# Antibody variants against phosphomevalonate dehydratase

The target is the small subunit of phosphomevalonate dehydratase from Methanococcoides burtonii.

Target sequence: MVTIKIECRTIARGVAEGEVLLSEDALSFLGNVDPKTGVVVDPGHAIYGECIRDKILVFPHGKGSTVGSYVIYQLKKNNVSPAAMINIDSEPIVAVGAIISDIPLVDRLDKDPFTIFKNGDRVKVDSTSGFVELMDR

Starting antibody Fv, with heavy (HC) and light (LC) chains each numbered sequentially: VH: QVQLQESGPGLVKPSQTLSLTCSFSGFSLSTSIYDVGWIRQPSGKGLEWLAYINYADDKQYNPSLKSRLTISKDTSKNQVSLKITSVTAADTAVYFCARLTMMGYDYWGQGTLVTVSS VL: DIQMTQSTSSLSASVGDRVTITCRASQRIREMLAWYQQKPGKAVKLLIYYASQLHSGVPSRFSGSGSGTDYTLTISSLQQEDFATYFCQQLYTDSFTFGQGTKLEIK

In silico complex, binder last:
């Protein structure tokens, strides 16, 4: 078993582990994601039809309406939120949503997550300690 | 003391561009996570959402009007502007600006009437 | 896109009545719905958010309910100041569509 540790910046504290879901598109939580199911419902989005529940969700940043922070909170209340999130650079909509929902969030990984991860990789996000581990391929 | 106030031309001729400005106080798009939006109401009719702009300059428009709408902000002046090109009589309405939060549009201006007439 | 329909354009009622105003979405909106009150010469007020949550400072006689496509605003004992036009709005997509409004008038 080989693990790779990548240093990162802590945005919202916590520790979580799960399977990676990569989205090359930025995500507007208001409009792209159904808050009751965790399914991406915008047909034009790169991960349309995927469910984000319990995933390590990797995407560049959030976008769109500031109502999106509340969509993240509703995802958590409905038990369909990601286990953790990884951004390239977090913006305030997702950061606020992650903090109020107790969803671990990190950004600025020392390695580009879109080159080192693949869908289905098992990853541990230790936002509290500031690193991400690639555990299983 | 959140306040928003619309200003506009009052009267615009058909085919011209309508320009509106929302001046607001009690919050700032540079220091607060808010959207500012535009909504209009033709006389005796319902509300029609037009556009929003957020603190990070992300924008969205009513799909049926998107080709004619441009929203912009001047954060240093606490202003948000809307332009509507190629106006017709159907664009005659009271135009409101409002602040959007996670809960909805919590503060509205009093509205400004714009009439499109020859 | 999502259409919001308030099938009743006007409604007559007396002070003390229980009043129900309905709003139907053209698709499921997951309770992402707000209600607003509009009076002539007054700023529009947010009453209810997320279908059932009472906005700060709104009297407890106002309530909201519903799920899926069907939503209601209820005023349990109508007061003189409640005669106004009421609008629903979906916040499920970033097009933010409104209903046409229901005008509540004195009988």
């Amino acid at each position: 078993m080989v693990t790779i540790k990548i240093e990162c910046r802590t945005i919202a504290r916590g520790v979580a582990e799960g399977e990676v879901l990569l989205s090359e598109d930025a995500l507007s939580f208001l409009g792209n994601v159904d808050p009751k199911t965790g399914v991406v419902v915008d047909p034009g989005h790169a991960i349309y039809g995927e469910c984000i529940r319990d995933k390590i969700l990797v995407f560049p940043h959030g976008k769109g309406s500031t109502v999106g922070s509340y969509v993240i909170y509703q995802l958590k209340k409905n038990n369909v939120s990601p286990a953790a999130m990884i951004n390239i650079d977090s913006e305030p909509i997702v950061a606020v949503g992650a903090i109020i929902s107790d969803i671990p969030l990190v950004d600025r990984l020392d390695k580009d997550p879109f080159t080192i991860f693949k869908n289905g990789d098992r990853v541990k996000v230790d936002s509290t300690s500031g690193f991400v581990e690639l555990m299983d391929r | 003391q959140v306040q928003l106030q619309e200003s506009g031309p009052g009267l615009v001729k058909p085919s011209q561009t309508l320009s509106l400005t929302c001046s607001f106080s009690g919050f700032s798009l540079s220091t607060s996570i808010y959207d500012v939006g535009w909504i209009r109401q033709p006389s005796g009719k319902g509300l029609e959402w037009l556009a929003y702009i957020n603190y990070a300059d992300d924008k969205q428009y009513n799909p049926s009007l998107k080709s004619r709408l441009t929203i912009s902000k001047d954060t240093s002046k606490n202003q948000v502007s809307l332009k509507i090109t190629s106006v017709t009589a159907a664009d005659t309405a009271v135009y409101f600006c409002a602040r959007l939060t996670m809960m909805g549009y919590d503060y509205w201006g009093q509205g400004t009437l714009v009439t499109v007439s020859s | 896109d999502i259409q919001m329909t308030q099938s009743t354009s006007s409604l007559s009622a007396s002070v003390g009545d229980r009043v129900t105003i309905t709003c139907r979405a053209s698709q499921r909106i997951r309770e992402m719905l707000a209600w607003y009150q509009q009076k002539p010469g007054k700023a529009v007020k947010l009453l209810i958010y997320y279908a059932s949550q009472l906005h700060s400072g709104v009297p407890s006689r106002f309530s909201g309910s519903g799920s899926g496509t069907d939503y209601t605003l209820t005023i349990s004992s109508l007061q003189q100041e409640d005669f106004a036009t009421y609008f629903c709005q979906q916040l499920y997509t970033d097009s933010f569509t409104f209903g046409q409004g229901t005008k509540l008038e004195i009988k």

All structures and binding outcomes here are computed predictions, not measurements.

1. Together, HC Asp58Glu, HC Thr101Ser and LC Arg30Thr would impair recognition of the target. True? Not true; predicted recognition improves greatly, and this variant becomes the template for further changes. The start cannot be placed reliably on the target. Now HC Glu58 rests against target Lys63 and hydrogen-bonds to the Gly64 backbone, while LC Thr30 meets target Pro35 and Lys36. HC Ser101 makes little contact. Glutamate's longer reach may help, as may removing a positive charge near a lysine, but neither is tested alone.

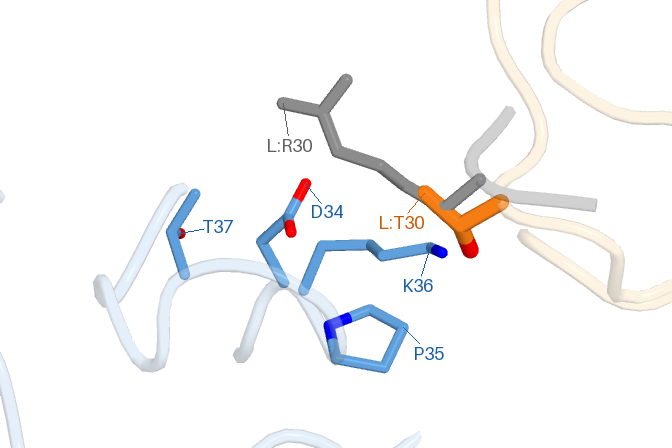
LC Arg30Thr, with the old side chain gray, the new one orange, and target Asp34, Pro35, Lys36 and Thr37 blue. Only one of the repeated predictions is pictured each time, with dashes for its possible hydrogen bonds; some don't hold up in repeat predictions, and the text doesn't count them.

2. Is a colleague right that HC Asp35Leu with LC Tyr50Asn binds more poorly than the template? Yes, predicted binding is far poorer, with no convincing placement on the target. In the template, HC Asp35 hydrogen-bonds to target Ser65 and the Thr66 backbone, and LC Tyr50 lies against target Tyr70. Leucine's side chain cannot make those bonds and asparagine has no ring, so either loss could be responsible.

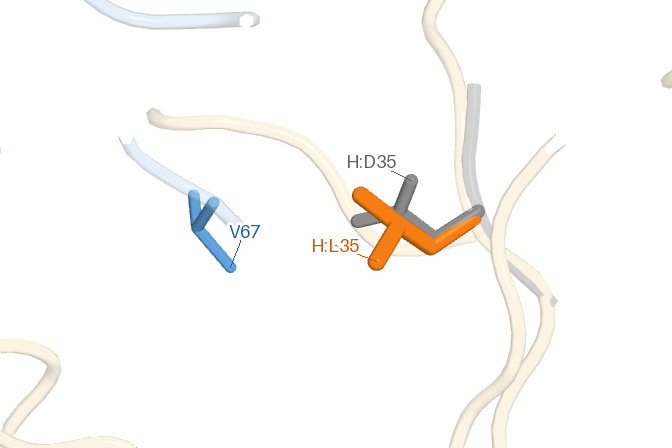
HC Asp35Leu near target Val67, with the old binder overlaid on the new pose.

3. Do HC Tyr52Asn and LC Asp94Ala impair binding? No; predicted binding is left about intact, and the template stays. HC Tyr52's packing and backbone hydrogen bond at target Ser65 disappear, as does HC Asp35's bond to that serine. LC Ala94 only grazes target Leu30, where aspartate packed. New contact between HC Leu100 and target Thr66 may compensate.

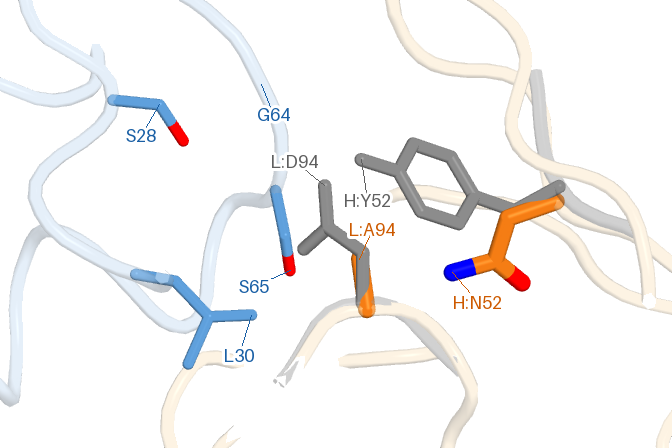
HC Tyr52Asn and LC Asp94Ala with target Ser28, Leu30, Gly64 and Ser65.

4. Is the combination of HC Ile33Tyr, HC Tyr52Glu and HC Met102Tyr affinity-enhancing, affinity-reducing or neutral? Strongly affinity-reducing in the model. The backbone of HC residue 33 loses its bond to target Thr66, HC Glu52 scarcely reaches target Ser65, and HC Tyr102 keeps target Tyr70 but loses Ser69. HC Asp35 also trades its earlier bonds for one to the target Thr66 side chain. Disturbing this polar network probably outweighs the contacts that HC Tyr55 gains.

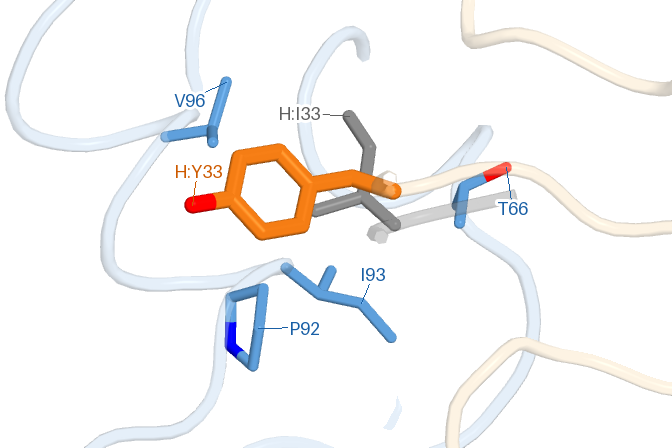
HC Ile33Tyr with target Thr66, Pro92, Ile93 and Val96.

5. With HC Leu100Trp, LC Thr30Trp and LC Tyr50Trp, is binding tightened or loosened? Greatly loosened, by the look of the prediction, which yields no reliable complex. The template residues sit against target Val67, the Pro35–Lys36 pair and Tyr70, respectively. Three bulky indole rings may overcrowd these sites, though no single one can be blamed.

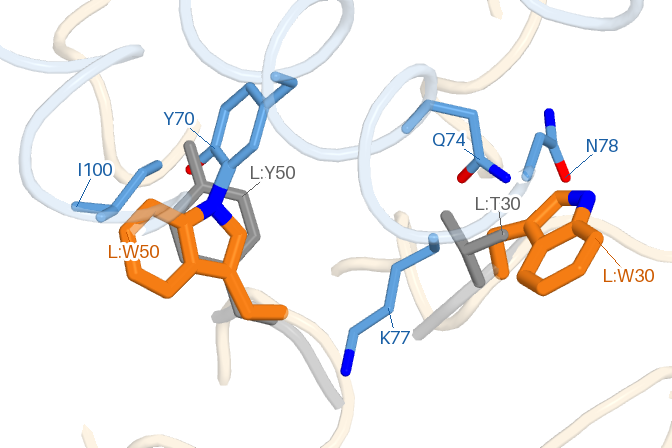
LC Thr30Trp and LC Tyr50Trp with target Tyr70, Gln74, Lys77 and Asn78, the old binder overlaid on the new pose.

6. LC Thr30Ser with LC Asp94Glu would impair recognition. True? Not true; predicted recognition improves, and both changes enter the template. LC Ser30 keeps threonine's packing on target Pro35 and Lys36 and adds a hydrogen bond to target Asp34. LC Glu94 stays against target Leu30 and, perhaps through its extra length, bonds to the target Ser65 backbone. Either new bond could contribute, as could one between LC Tyr50 and target Asn78.

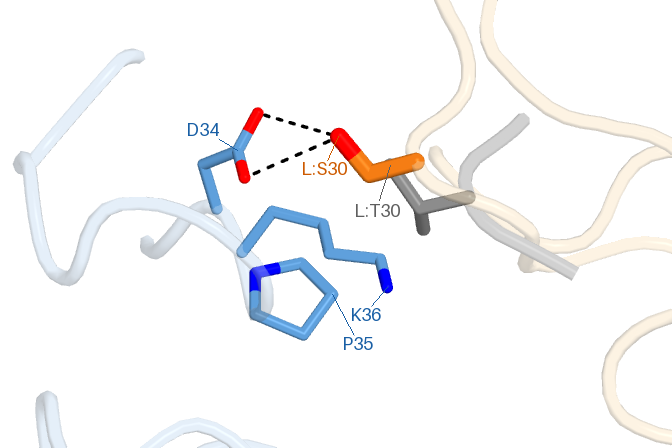
LC Thr30Ser with target Asp34, Pro35 and Lys36.

7. Does HC Tyr34Val with HC Ser101Gly bind more poorly, as a colleague suspects? No, it is predicted to bind slightly more strongly, and it becomes the template. Both positions only brush the target, before and after. Nearby, HC Asp35 and HC Tyr55 gain contacts with target Thr66, while HC Ile33 lets go of target Thr66 and Val96. The smaller residues may act indirectly, letting their neighbours settle.

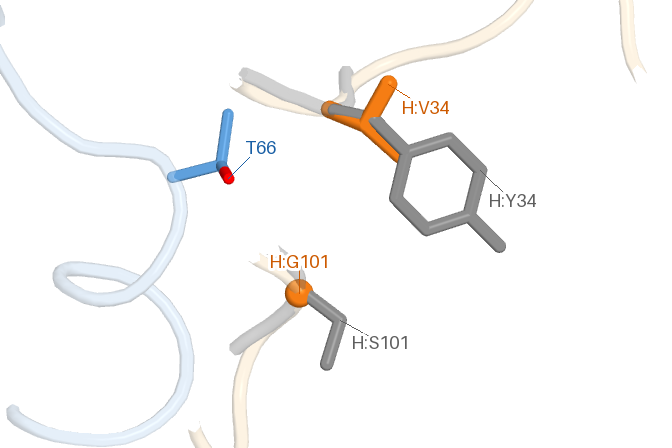
HC Ser101Gly and HC Tyr34Val with target Thr66.

8. Do HC Met102Pro and LC Tyr92Asn impair binding? Yes, predicted binding is severely impaired. HC Met102 lies along the target helix at Ser69 and Tyr70, and LC Tyr92 both touches and hydrogen-bonds to target Asp34. Their replacements make only glancing contact, and the first LC binding loop loses packing at target Pro35 and Lys36. Both patches seem to need more reach, and proline may also constrain its loop.

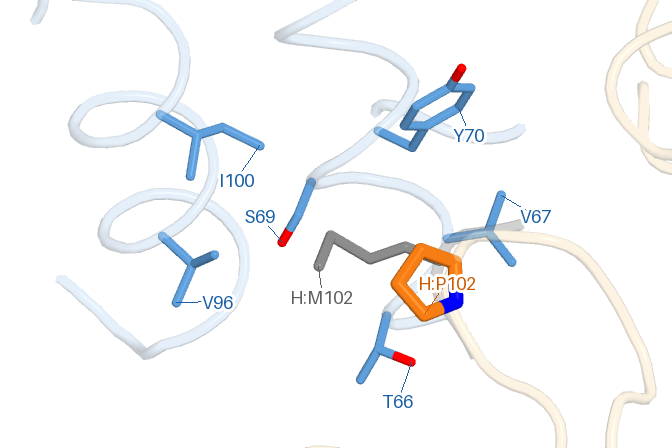
HC Met102Pro with target Thr66, Val67, Ser69 and Tyr70.

9. Would you class HC Tyr55Leu with LC Gln53Thr as enhancing, reducing or neutral for affinity? Neutral, as computed, so the template stands. HC Leu55 keeps target Pro92 but gives up tyrosine's contacts with Thr66, Glu91 and Ile93. Those may be dispensable, or offset as neighbours engage target Thr66 and Val96. LC residue 53 is peripheral in either form.

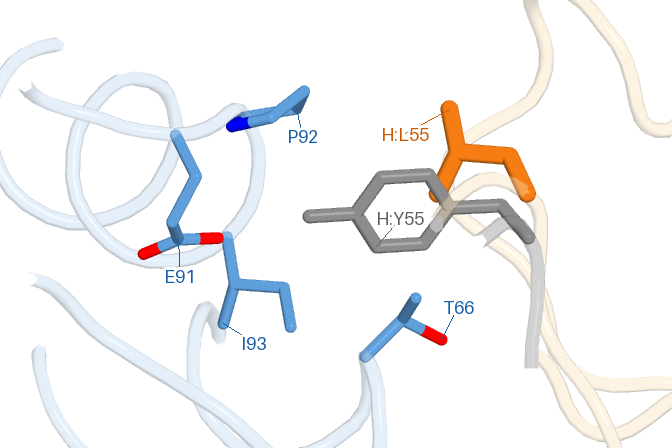
HC Tyr55Leu with target Thr66, Glu91, Pro92 and Ile93.

10. Do HC Ser32Phe and HC Val34Phe tighten or loosen binding? They loosen it, judging by the model. HC Phe32 reaches target Pro92 and Val96, where serine had no lasting contact, while HC Phe34 remains marginal. However, HC Ile33, Asp35 and Met102 lose packing on target Pro92, Ser65 and Ser69, respectively. The rings may displace more useful contacts than they add.

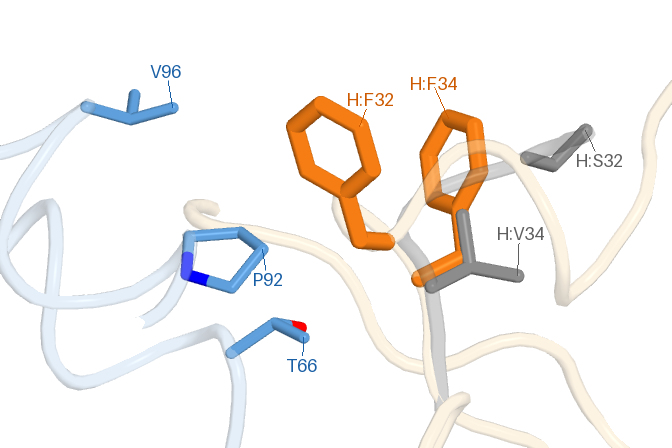
HC Ser32Phe and HC Val34Phe with target Thr66, Pro92 and Val96, the old binder overlaid on the new pose.

11. HC Met102Glu with LC Tyr92Phe would impair recognition. True? Not true; predicted recognition stays about steady, and the template is kept. HC Glu102 loses target Ser69 but still meets Tyr70. LC Phe92 lacks the hydroxyl for bonding to target Asp34, yet covers Asp34, Pro35 and Val41 and makes a backbone bond with target Gly31. Compared with round 8, this suggests that packing matters more here than the sulfur or hydroxyl.

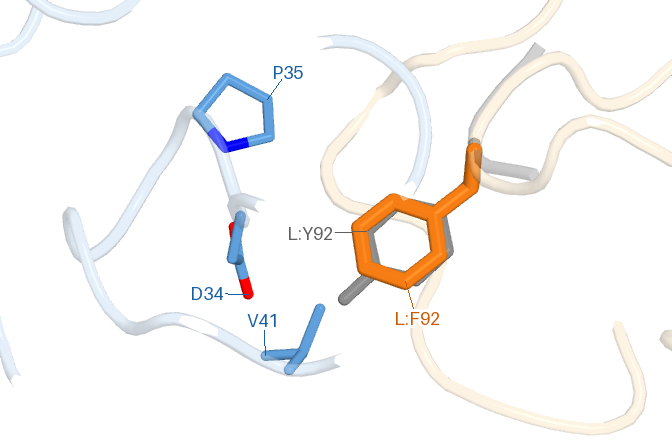
LC Tyr92Phe with target Asp34, Pro35 and Val41.

12. A colleague expects poorer binding from HC Asp35Asn with HC Tyr52Ile. Do you agree? The prediction does: binding is far poorer. Of aspartate's bonds to target Ser65 and Thr66, HC Asn35 keeps only that to the Thr66 backbone. HC residue 52 leaves target Ser65 for Thr66, and the antibody shifts. Since round 3 tolerates losing HC Tyr52, suspicion falls on the missing carboxylate, although isoleucine may carry its own cost.

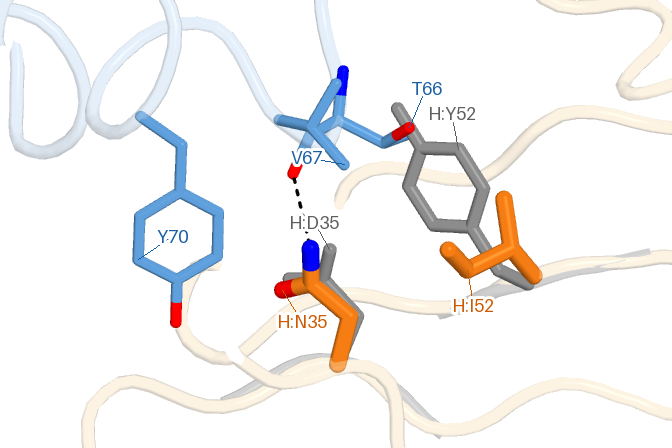
HC Asp35Asn and HC Tyr52Ile with target Thr66, Val67 and Tyr70, the old binder overlaid on the new pose.

13. Is binding impaired by HC Tyr55Met and LC Tyr49Val? No; modelled binding is much the same, and the template is unchanged. Like leucine in round 9, HC Met55 retains only target Pro92. The framework residue LC Val49 largely withdraws from target Tyr70, but HC Met103 moves against that ring, perhaps making up the difference.

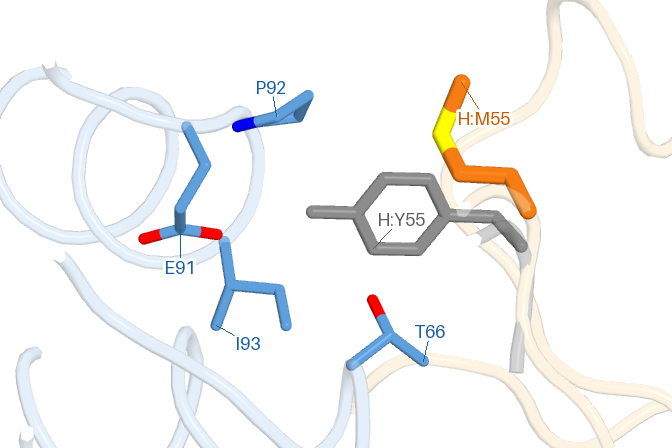
HC Tyr55Met with target Thr66, Glu91, Pro92 and Ile93.

14. Is HC Val34Tyr with LC Met32Phe affinity-enhancing, affinity-reducing or neutral? Affinity-reducing, according to the model. LC Phe32 keeps methionine's contact with target Pro35 and adds Val67, Tyr70, Val71 and Gln74. HC residue 34 still hardly meets the target, but HC Asp35 loses packing on target Ser65 and a bond to Thr66. Round 13 tolerates those same losses, so contacts alone do not explain the result. A cost of bulk at HC position 34 would fit rounds 7 and 10.

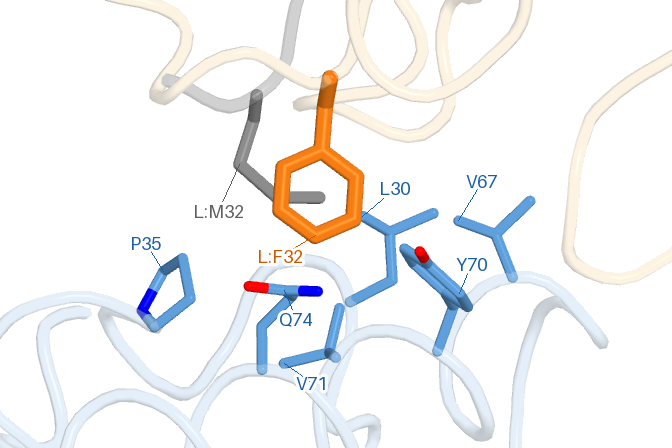
LC Met32Phe with target Pro35, Val67, Tyr70, Val71 and Gln74.

The best design overall is the template from round 7, predicted to bind far better than the start. It carries HC Tyr34Val, Asp58Glu and Thr101Gly, with LC Arg30Ser and Asp94Glu.

Final sequence: VH: QVQLQESGPGLVKPSQTLSLTCSFSGFSLSTSIVDVGWIRQPSGKGLEWLAYINYADEKQYNPSLKSRLTISKDTSKNQVSLKITSVTAADTAVYFCARLGMMGYDYWGQGTLVTVSS VL: DIQMTQSTSSLSASVGDRVTITCRASQRISEMLAWYQQKPGKAVKLLIYYASQLHSGVPSRFSGSGSGTDYTLTISSLQQEDFATYFCQQLYTESFTFGQGTKLEIK

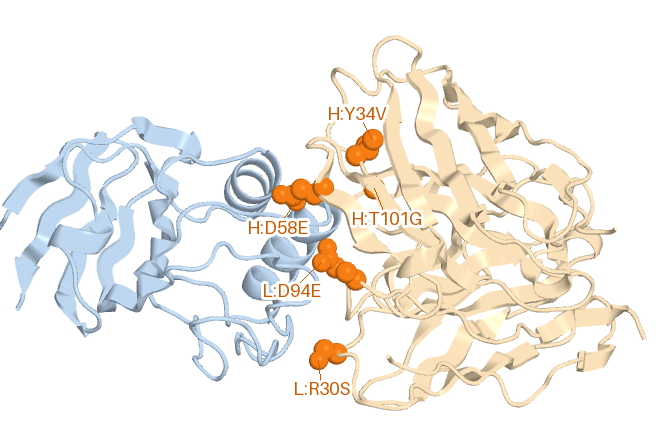
The final complex, with the target pale blue, the binder pale orange and side chains that differ from the start as orange spheres.

The predictions favor hydrogen-bonding partners for target Gly64 to Thr66: aspartate at HC 35, supported by glutamates at HC 58 and LC 94 and by the more dispensable HC Tyr52. Beside target Asp34 to Lys36, they favor a small hydroxyl residue at LC 30 and an aromatic ring at LC 92. Target Tyr70 is well served by LC Tyr50 and a long, flexible side chain at HC 102, while target Pro92 accepts tyrosine, leucine or methionine at HC 55.

Because every round combines changes, these preferences remain inferences. The predictions favor keeping HC 34 and 101 small, and they count against replacing HC Asp35, pairing proline at HC 102 with asparagine at LC 92, or crowding the interface with large rings, even when those rings add contacts.